# Mutating a minibinder against N-acetylglutamate synthase

The target, a GNAT-family N-acetylglutamate synthase: MIIRRASDDDAEALTALITAAYAPYQHLGLPPVAEGVADDITRHYVWVAEVAGVVRGGIVLIMSGDAYIANLAVHPDAGGQGIGSALISKACDLARCAGFEEIGLATHVGMTETQAFYRRLGWIETGHEGLRAYFKKDL

The starting binder, 74 residues long: MSEEERREKLDRVGDEAAEYAEEMEERSGGRLSAEEIRSLMIEYAERAWDYMEEGMEFSDAKVLAREEIEEARR

The two are predicted to dock like this:
């Protein structure tokens, strides 16, 4: 598995990957999570995980203010290979290098498996507002 | 590598990234915003850490990271 900075050439593959990863959750009324990927690659810190030359995961880290993970997606066919945890570790490493003492994220309250995943990685729920659950991790 | 050793190496990269950003701020005559300084730190740290994760020594990784950023900014 190779984790590398995304380029504009990755925008189409990453958009498809995000769409596939969120397809089971369409009923939750999520924001358009797969829109603006090319813009994210330009404006923020985006990495992809390649497995055997194929992009199987991606993460969007924003550090223009506080550090937070704006999106994390792993292709459903590539689950259970540690891709999500490796992408999070990358984001956390860079946020620490940039001087942040904590990193945050938000996820939908209905995505209970995702919340369990973050808890297993040592993230702590800090609250919720409406349909969003907020988590943080000390760096 | 142990978690303690990993953390120590990350902290060294972070310190060097901060020094590089301060140098660039001085060369610009103080014209870089806080966001631009942070962006330079992150660009540097990402490049240097990637090399070190591949097994490069810190002293070499920091030189290559600086060279790549300066080449990209020409």
């Amino acid at each position: 598995m190779i984790i590398r900075r995304a380029s504009d050439d990755d925008a189409e593959a990453l958009t498809a990957l995000i769409t596939a990863a969120y397809a089971p959750y369409q009923h939750l009324g999520l924001p358009p999570v797969a829109e603006g990927v090319a813009d994210d690659i330009t404006r923020h810190y985006v990495w992809v995980a390649e497995v055997a030359g194929v992009v199987r995961g991606g993460i969007v880290l924003i550090m223009s203010g506080d550090a937070y993970i704006a999106n994390l997606a792993v292709h459903p066919d590539a689950g259970g290979q540690g891709i999500g945890s490796a992408l999070i570790s990358k984001a956390c490493d860079l946020a620490r290098c940039a001087g942040f003492e904590e990193i945050g994220l938000a996820t939908h309250v209905g995505m209970t498996e995702t919340q369990a995943f973050y808890r297993r990685l040592g993230w702590i729920e800090t609250g919720h507002e409406g349909l969003r659950a907020y988590f943080k991790k000390d760096l | 590598m142990s978690e303690e050793e990993r953390r120590e190496k990350l902290d060294r990269v972070g310190d060097e990234a901060a020094e590089y950003a301060e140098e660039m701020e001085e060369r610009s005559g103080g014209r870089l915003s806080a966001e631009e300084i942070r962006s330079l730190m992150i660009e540097y740290a990402e490049r240097a850490w990637d090399y070190m994760e591949e097994g490069m020594e810190f002293s070499d990784a920091k030189v290559l990271a600086r060279e790549e950023i300066e080449e990209a900014r020409r």

The site centres on a target helix bearing K90, D93, L94, R96, C97 and A98, flanked by strand residues R5, Y45 and W47 and loop residues including M63, S64, G99 and F100. The binder meets it with helices 1 and 2. Nothing here is measured: all structures and outcomes come from computational prediction.

## Round 1: G14→R

Should I expect G14→R to boost binding?

Prediction: Yes, a boost is likely. In helix 1, G14 only grazes target C97, whereas arginine packs against C97 and G99. That added packing, perhaps with a steadier helix, seems to outweigh the like charge of target R96 nearby. The mutation is kept.

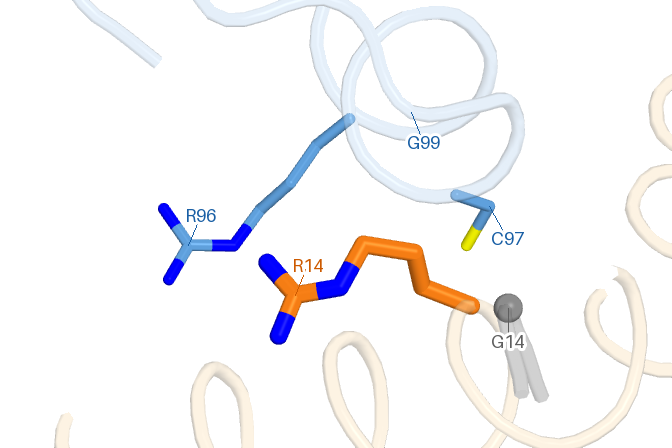
G14→R beside target R96, C97 and G99, with the old residue gray, the new one orange and the target's residues blue. In every panel, a dashed line is a polar contact in that particular model; the text follows the consensus of the predictions, so the two can differ.

## Round 2: L10→E, A17→L, A45→S

Does this variant bind less well than the running best?

Prediction: Yes, much less well. Before mutation, L10 lies against target D93, R96 and C97, while A45 rests on C97 and A17 brushes it. The variant has no reliable placement. A negative charge near D93 may hurt, but the three effects cannot be separated.

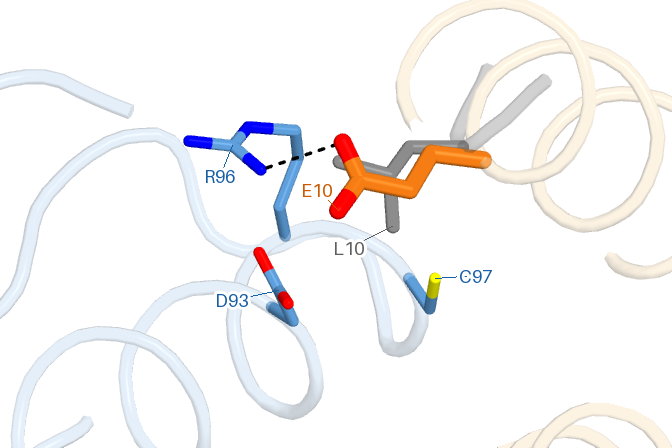
L10→E with target D93, R96 and C97.

## Round 3: A45→K

True or false: A45→K would boost the binder's affinity for the target.

Prediction: False; affinity falls sharply. The methyl group of A45, in helix 2, sits against target C97. With lysine no convincing complex forms, suggesting that this spot cannot house a long, charged side chain.

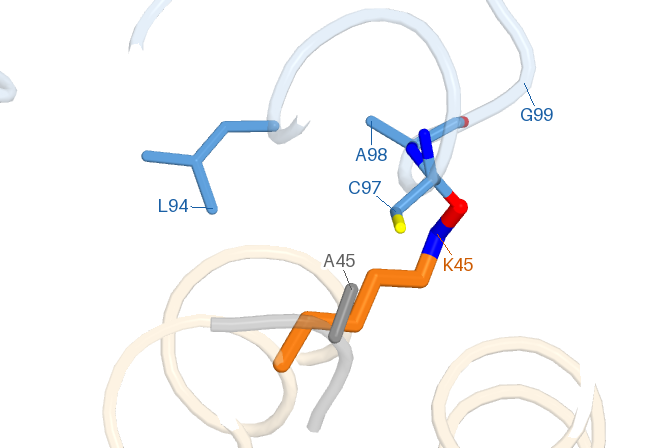
A45→K with target L94, C97, A98 and G99.

## Round 4: D11→W, R14→Y

Should I expect D11→W and R14→Y to strengthen binding?

Prediction: No, expect a steep decline. The mutations remove D11's salt bridge to target R96 and replace the arginine lying on target C97 and G99. The binder's position becomes uncertain, and either aromatic ring could be responsible.

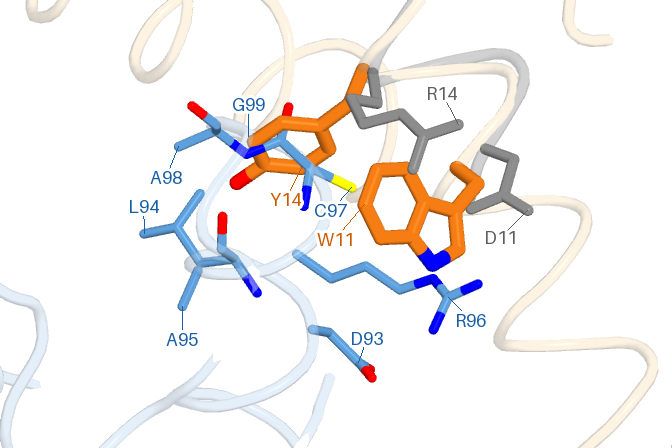
R14→Y and D11→W, laid onto the earlier pose, near target R96, C97 and G99.

## Round 5: L10→Q, A34→E

Does this variant bind less well than the running best?

Prediction: No, it binds better. Like leucine, Q10 packs against target R96 and C97, but its amide also hydrogen-bonds to D93 and R96, which plausibly suits this charged patch. Position 34, in helix 2, has no lasting target contact either way, though its contribution cannot be excluded. Both mutations are kept.

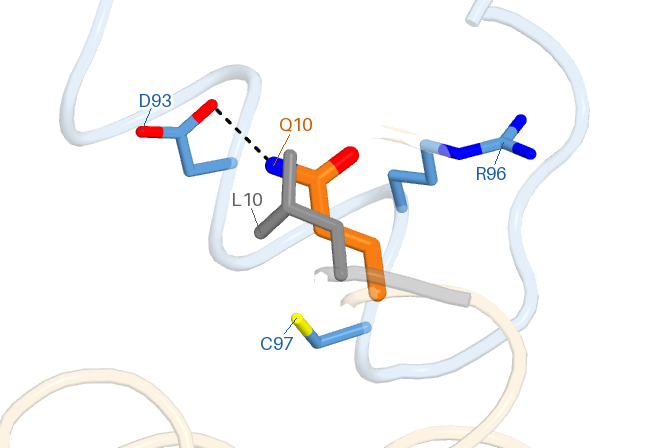
L10→Q with target D93, R96 and C97.

## Round 6: R38→Y

True or false: R38→Y would raise the binder's affinity.

Prediction: False; affinity drops greatly. R38, in helix 2, donates a hydrogen bond to the backbone of target M63. The tyrosine variant finds no dependable pose, perhaps because a rigid ring fits this loop less well than a flexible chain.

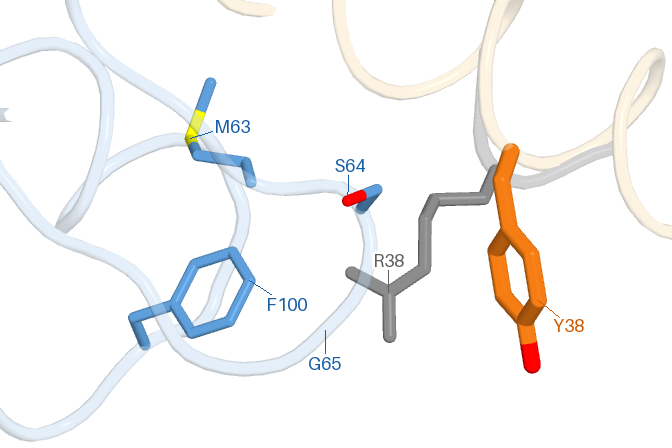
R38→Y, laid onto the earlier pose, with target M63, S64, G65 and F100.

## Round 7: D11→Y, R14→M

Should I expect D11→Y and R14→M to improve binding?

Prediction: No, expect a large decline. As in round 4, the binder gives up both the salt bridge to target R96 and the arginine over C97 and G99, and cannot be placed with confidence. Which loss matters more is unresolved.

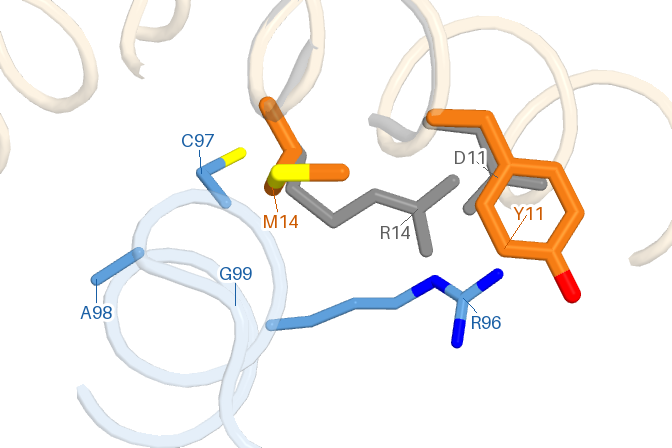
R14→M and D11→Y, laid onto the earlier pose, near target R96, C97, A98 and G99.

## Round 8: R6→H, R14→M, E46→F

Is this variant a weaker binder than the running best?

Prediction: Yes, far weaker. In helix 1, H6 turns a salt bridge with target D93 into a hydrogen bond, and M14 still covers C97 and G99. In helix 2, F46 gives up a salt bridge to target R5 and a hydrogen bond to W47, packing instead against Y45, W47, M63 and L94. These contacts do not readily explain so large a drop.

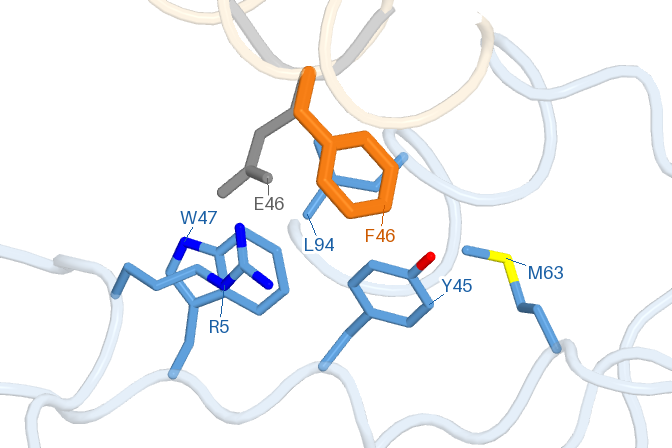
E46→F with target R5, Y45, W47, M63 and L94.

## Round 9: R7→L, R38→A, I42→L

True or false: these three mutations would boost affinity.

Prediction: False; affinity goes far down. Beforehand, R7 leans on target R96, R38 bonds to the M63 backbone, and I42 nestles against Y45, M63 and L94. The variant has no trustworthy pose. Shortening residue 38 or reshaping residue 42 may spoil the fit, but neither is tested alone.

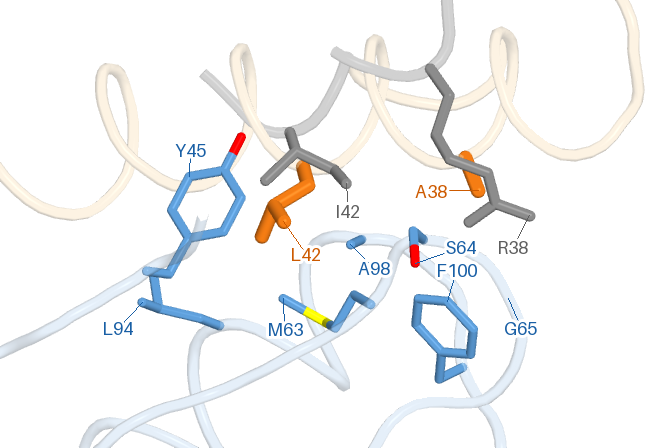
I42→L and R38→A near target Y45, M63, S64, L94, A98 and F100.

## Round 10: M41→R

Should I expect M41→R to boost binding?

Prediction: Yes, a large boost is likely. M41, in helix 2, hardly reaches target A98, while arginine hydrogen-bonds to its backbone. Carbonyls exposed at a helix's end are good partners for arginine, which may explain the gain. Binder R7 and R38 also gain backbone hydrogen bonds, with target R96 and S64 respectively. The mutation is kept.

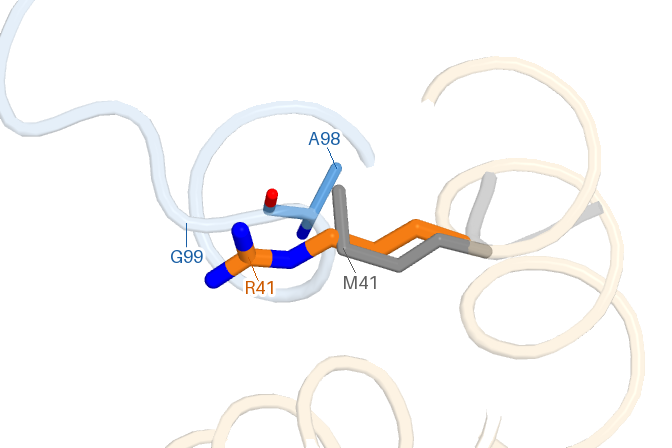
M41→R with target A98 and G99.

## Round 11: E19→A

Does the E19→A variant bind less well than the running best?

Prediction: No, about as well. Neither side chain at this helix 1 position holds a contact with the target, so the interface probably feels little change. The running best retains E19.

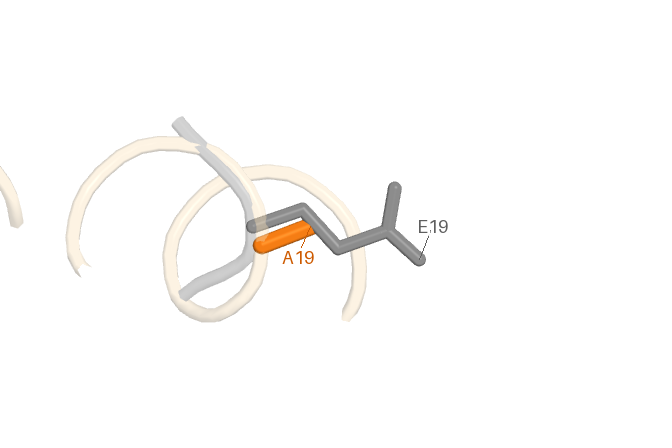
E19→A, with no target residue close enough to draw.

## Round 12: R14→Y

True or false: R14→Y alone would increase affinity.

Prediction: False; affinity declines steeply. Tyrosine packs against target R96 and C97 but loses arginine's contact with G99. The binder shifts, breaking R6's salt bridge to target D93 and R7's backbone hydrogen bond with R96. Escaping the like charge evidently does not compensate, and this mutation could by itself account for round 4.

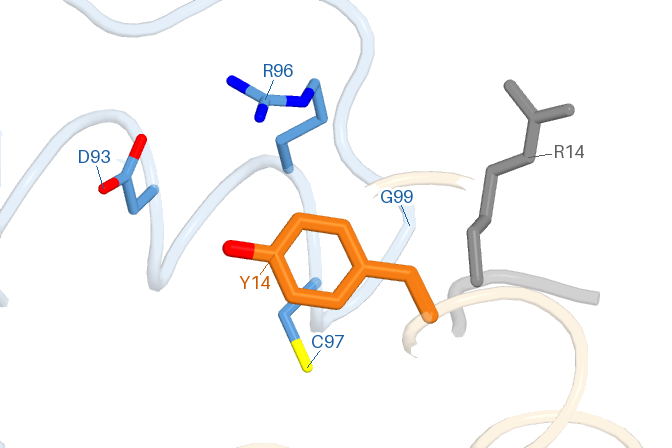
R14→Y with target D93, R96, C97 and G99.

## Round 13: R6→N, Q10→H, E46→R

Should I expect these three mutations to tighten binding?

Prediction: No, expect a decline. N6 loses the salt bridge to target D93, though H10 preserves glutamine's hydrogen bond to it. R46 packs against target Y45 and L94 but puts a positive charge beside R5, formerly a salt-bridge partner. That repulsion is a plausible cause, though not an isolated one.

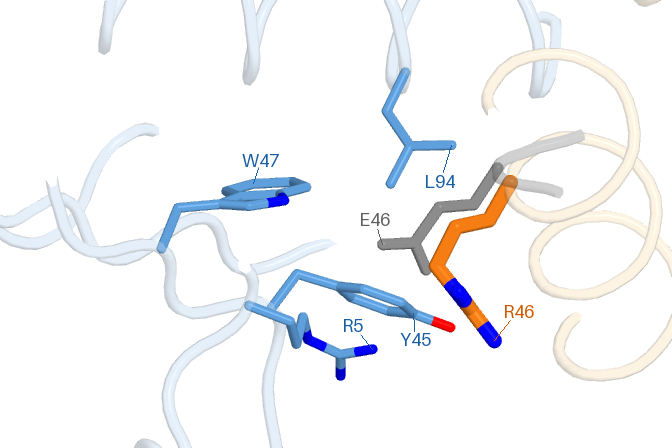
E46→R with target R5, Y45, W47 and L94.

## Round 14: R6→L, Y44→F, E46→V

Does this variant bind less well than the running best?

Prediction: No, it binds better. L6 drops the salt bridge to target D93, and position 44, in helix 2, has no stable target contact before or after. V46 packs against target Y45 and L94, while binder E43 takes over the salt bridge to R5 and hydrogen-bonds to Y45. A compact hydrophobic residue with an acid nearby may suit this patch, but the credit belongs to the set. All three are kept.

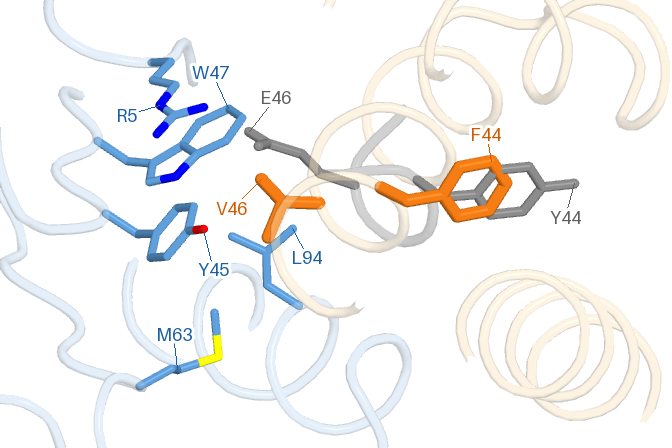
E46→V and Y44→F near target R5, Y45, W47, M63 and L94.

## Round 15: R7→L, R38→L, E43→L

True or false: these three leucines would boost affinity.

Prediction: False; affinity stays about level. L7 still lies against target R96, without the like charge, and makes a backbone hydrogen bond with it. L38 swaps a hydrogen bond to the S64 backbone for packing, and L43 gives up the bonds to target R5 and Y45. Gains and losses may cancel. The running best is unchanged.

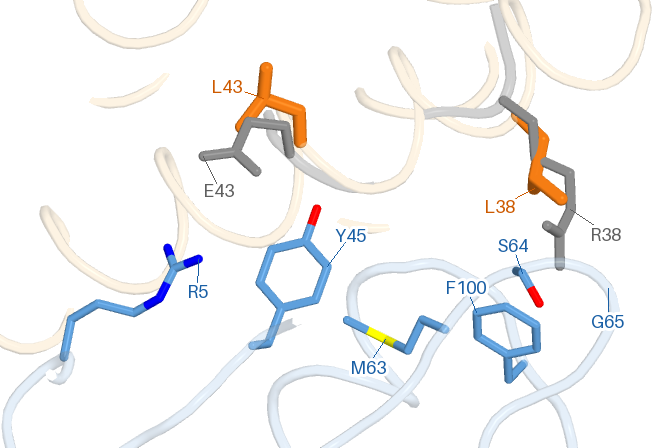
R38→L and E43→L near target R5, Y45, M63, S64, G65 and F100.

## Round 16: V13→R

Should I expect V13→R to improve binding?

Prediction: No, expect a sharp decline. V13, in helix 1, packs against target C97. Arginine instead forms a salt bridge with D93, and binder Q10 loses its hold on both D93 and C97. The new ion pair apparently costs more than it brings.

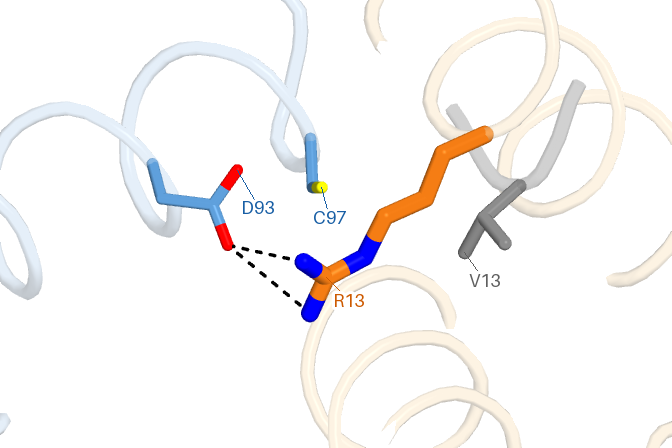
V13→R, with the old binder laid onto the new pose, beside target D93 and C97.

## What this target wants from a binder

The best design comes from round 14 and carries R6→L, L10→Q, G14→R, A34→E, M41→R, Y44→F and E46→V. It is predicted to bind far better than the start.

Its sequence: MSEEELREKQDRVRDEAAEYAEEMEERSGGRLSEEEIRSLRIEFAVRAWDYMEEGMEFSDAKVLAREEIEEARR

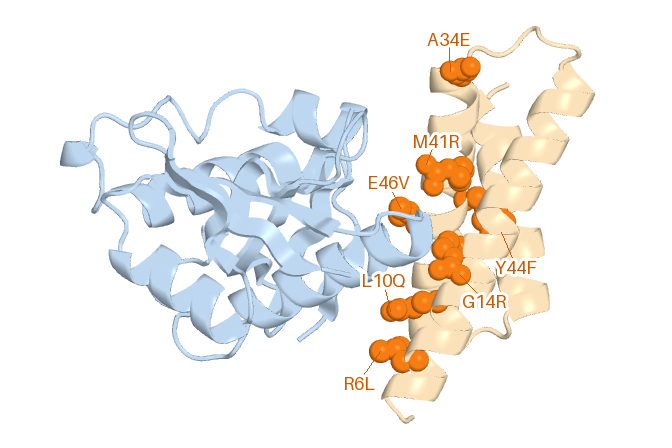
The final complex, with the target pale blue, the binder pale orange and side chains that differ from the start as orange spheres.

The predictions favor close packing around target C97, with small, uncharged V13 and A45 and aromatic W49. Along helix 1, they favor a hydrogen-bonding glutamine at 10 for target D93, and arginine at 14 over C97 and G99. D11 pairs with target R96, though it is never mutated alone.

On helix 2, arginine at 41 brings the largest predicted step up, although its bond to target A98 is not among the final design's steady contacts. Hydrophobic I42 and V46 cover the patch around target Y45 and L94. The acids E43, D50 and E53 meet target R5 and K90. Position 38 faces the target's M63–S64 loop and accepts arginine or, alongside other mutations, leucine.

The predictions argue against long, charged residues at 13 or 45 and tyrosine at 14 or 38. Less certainly, they also disfavor arginine or phenylalanine at 46.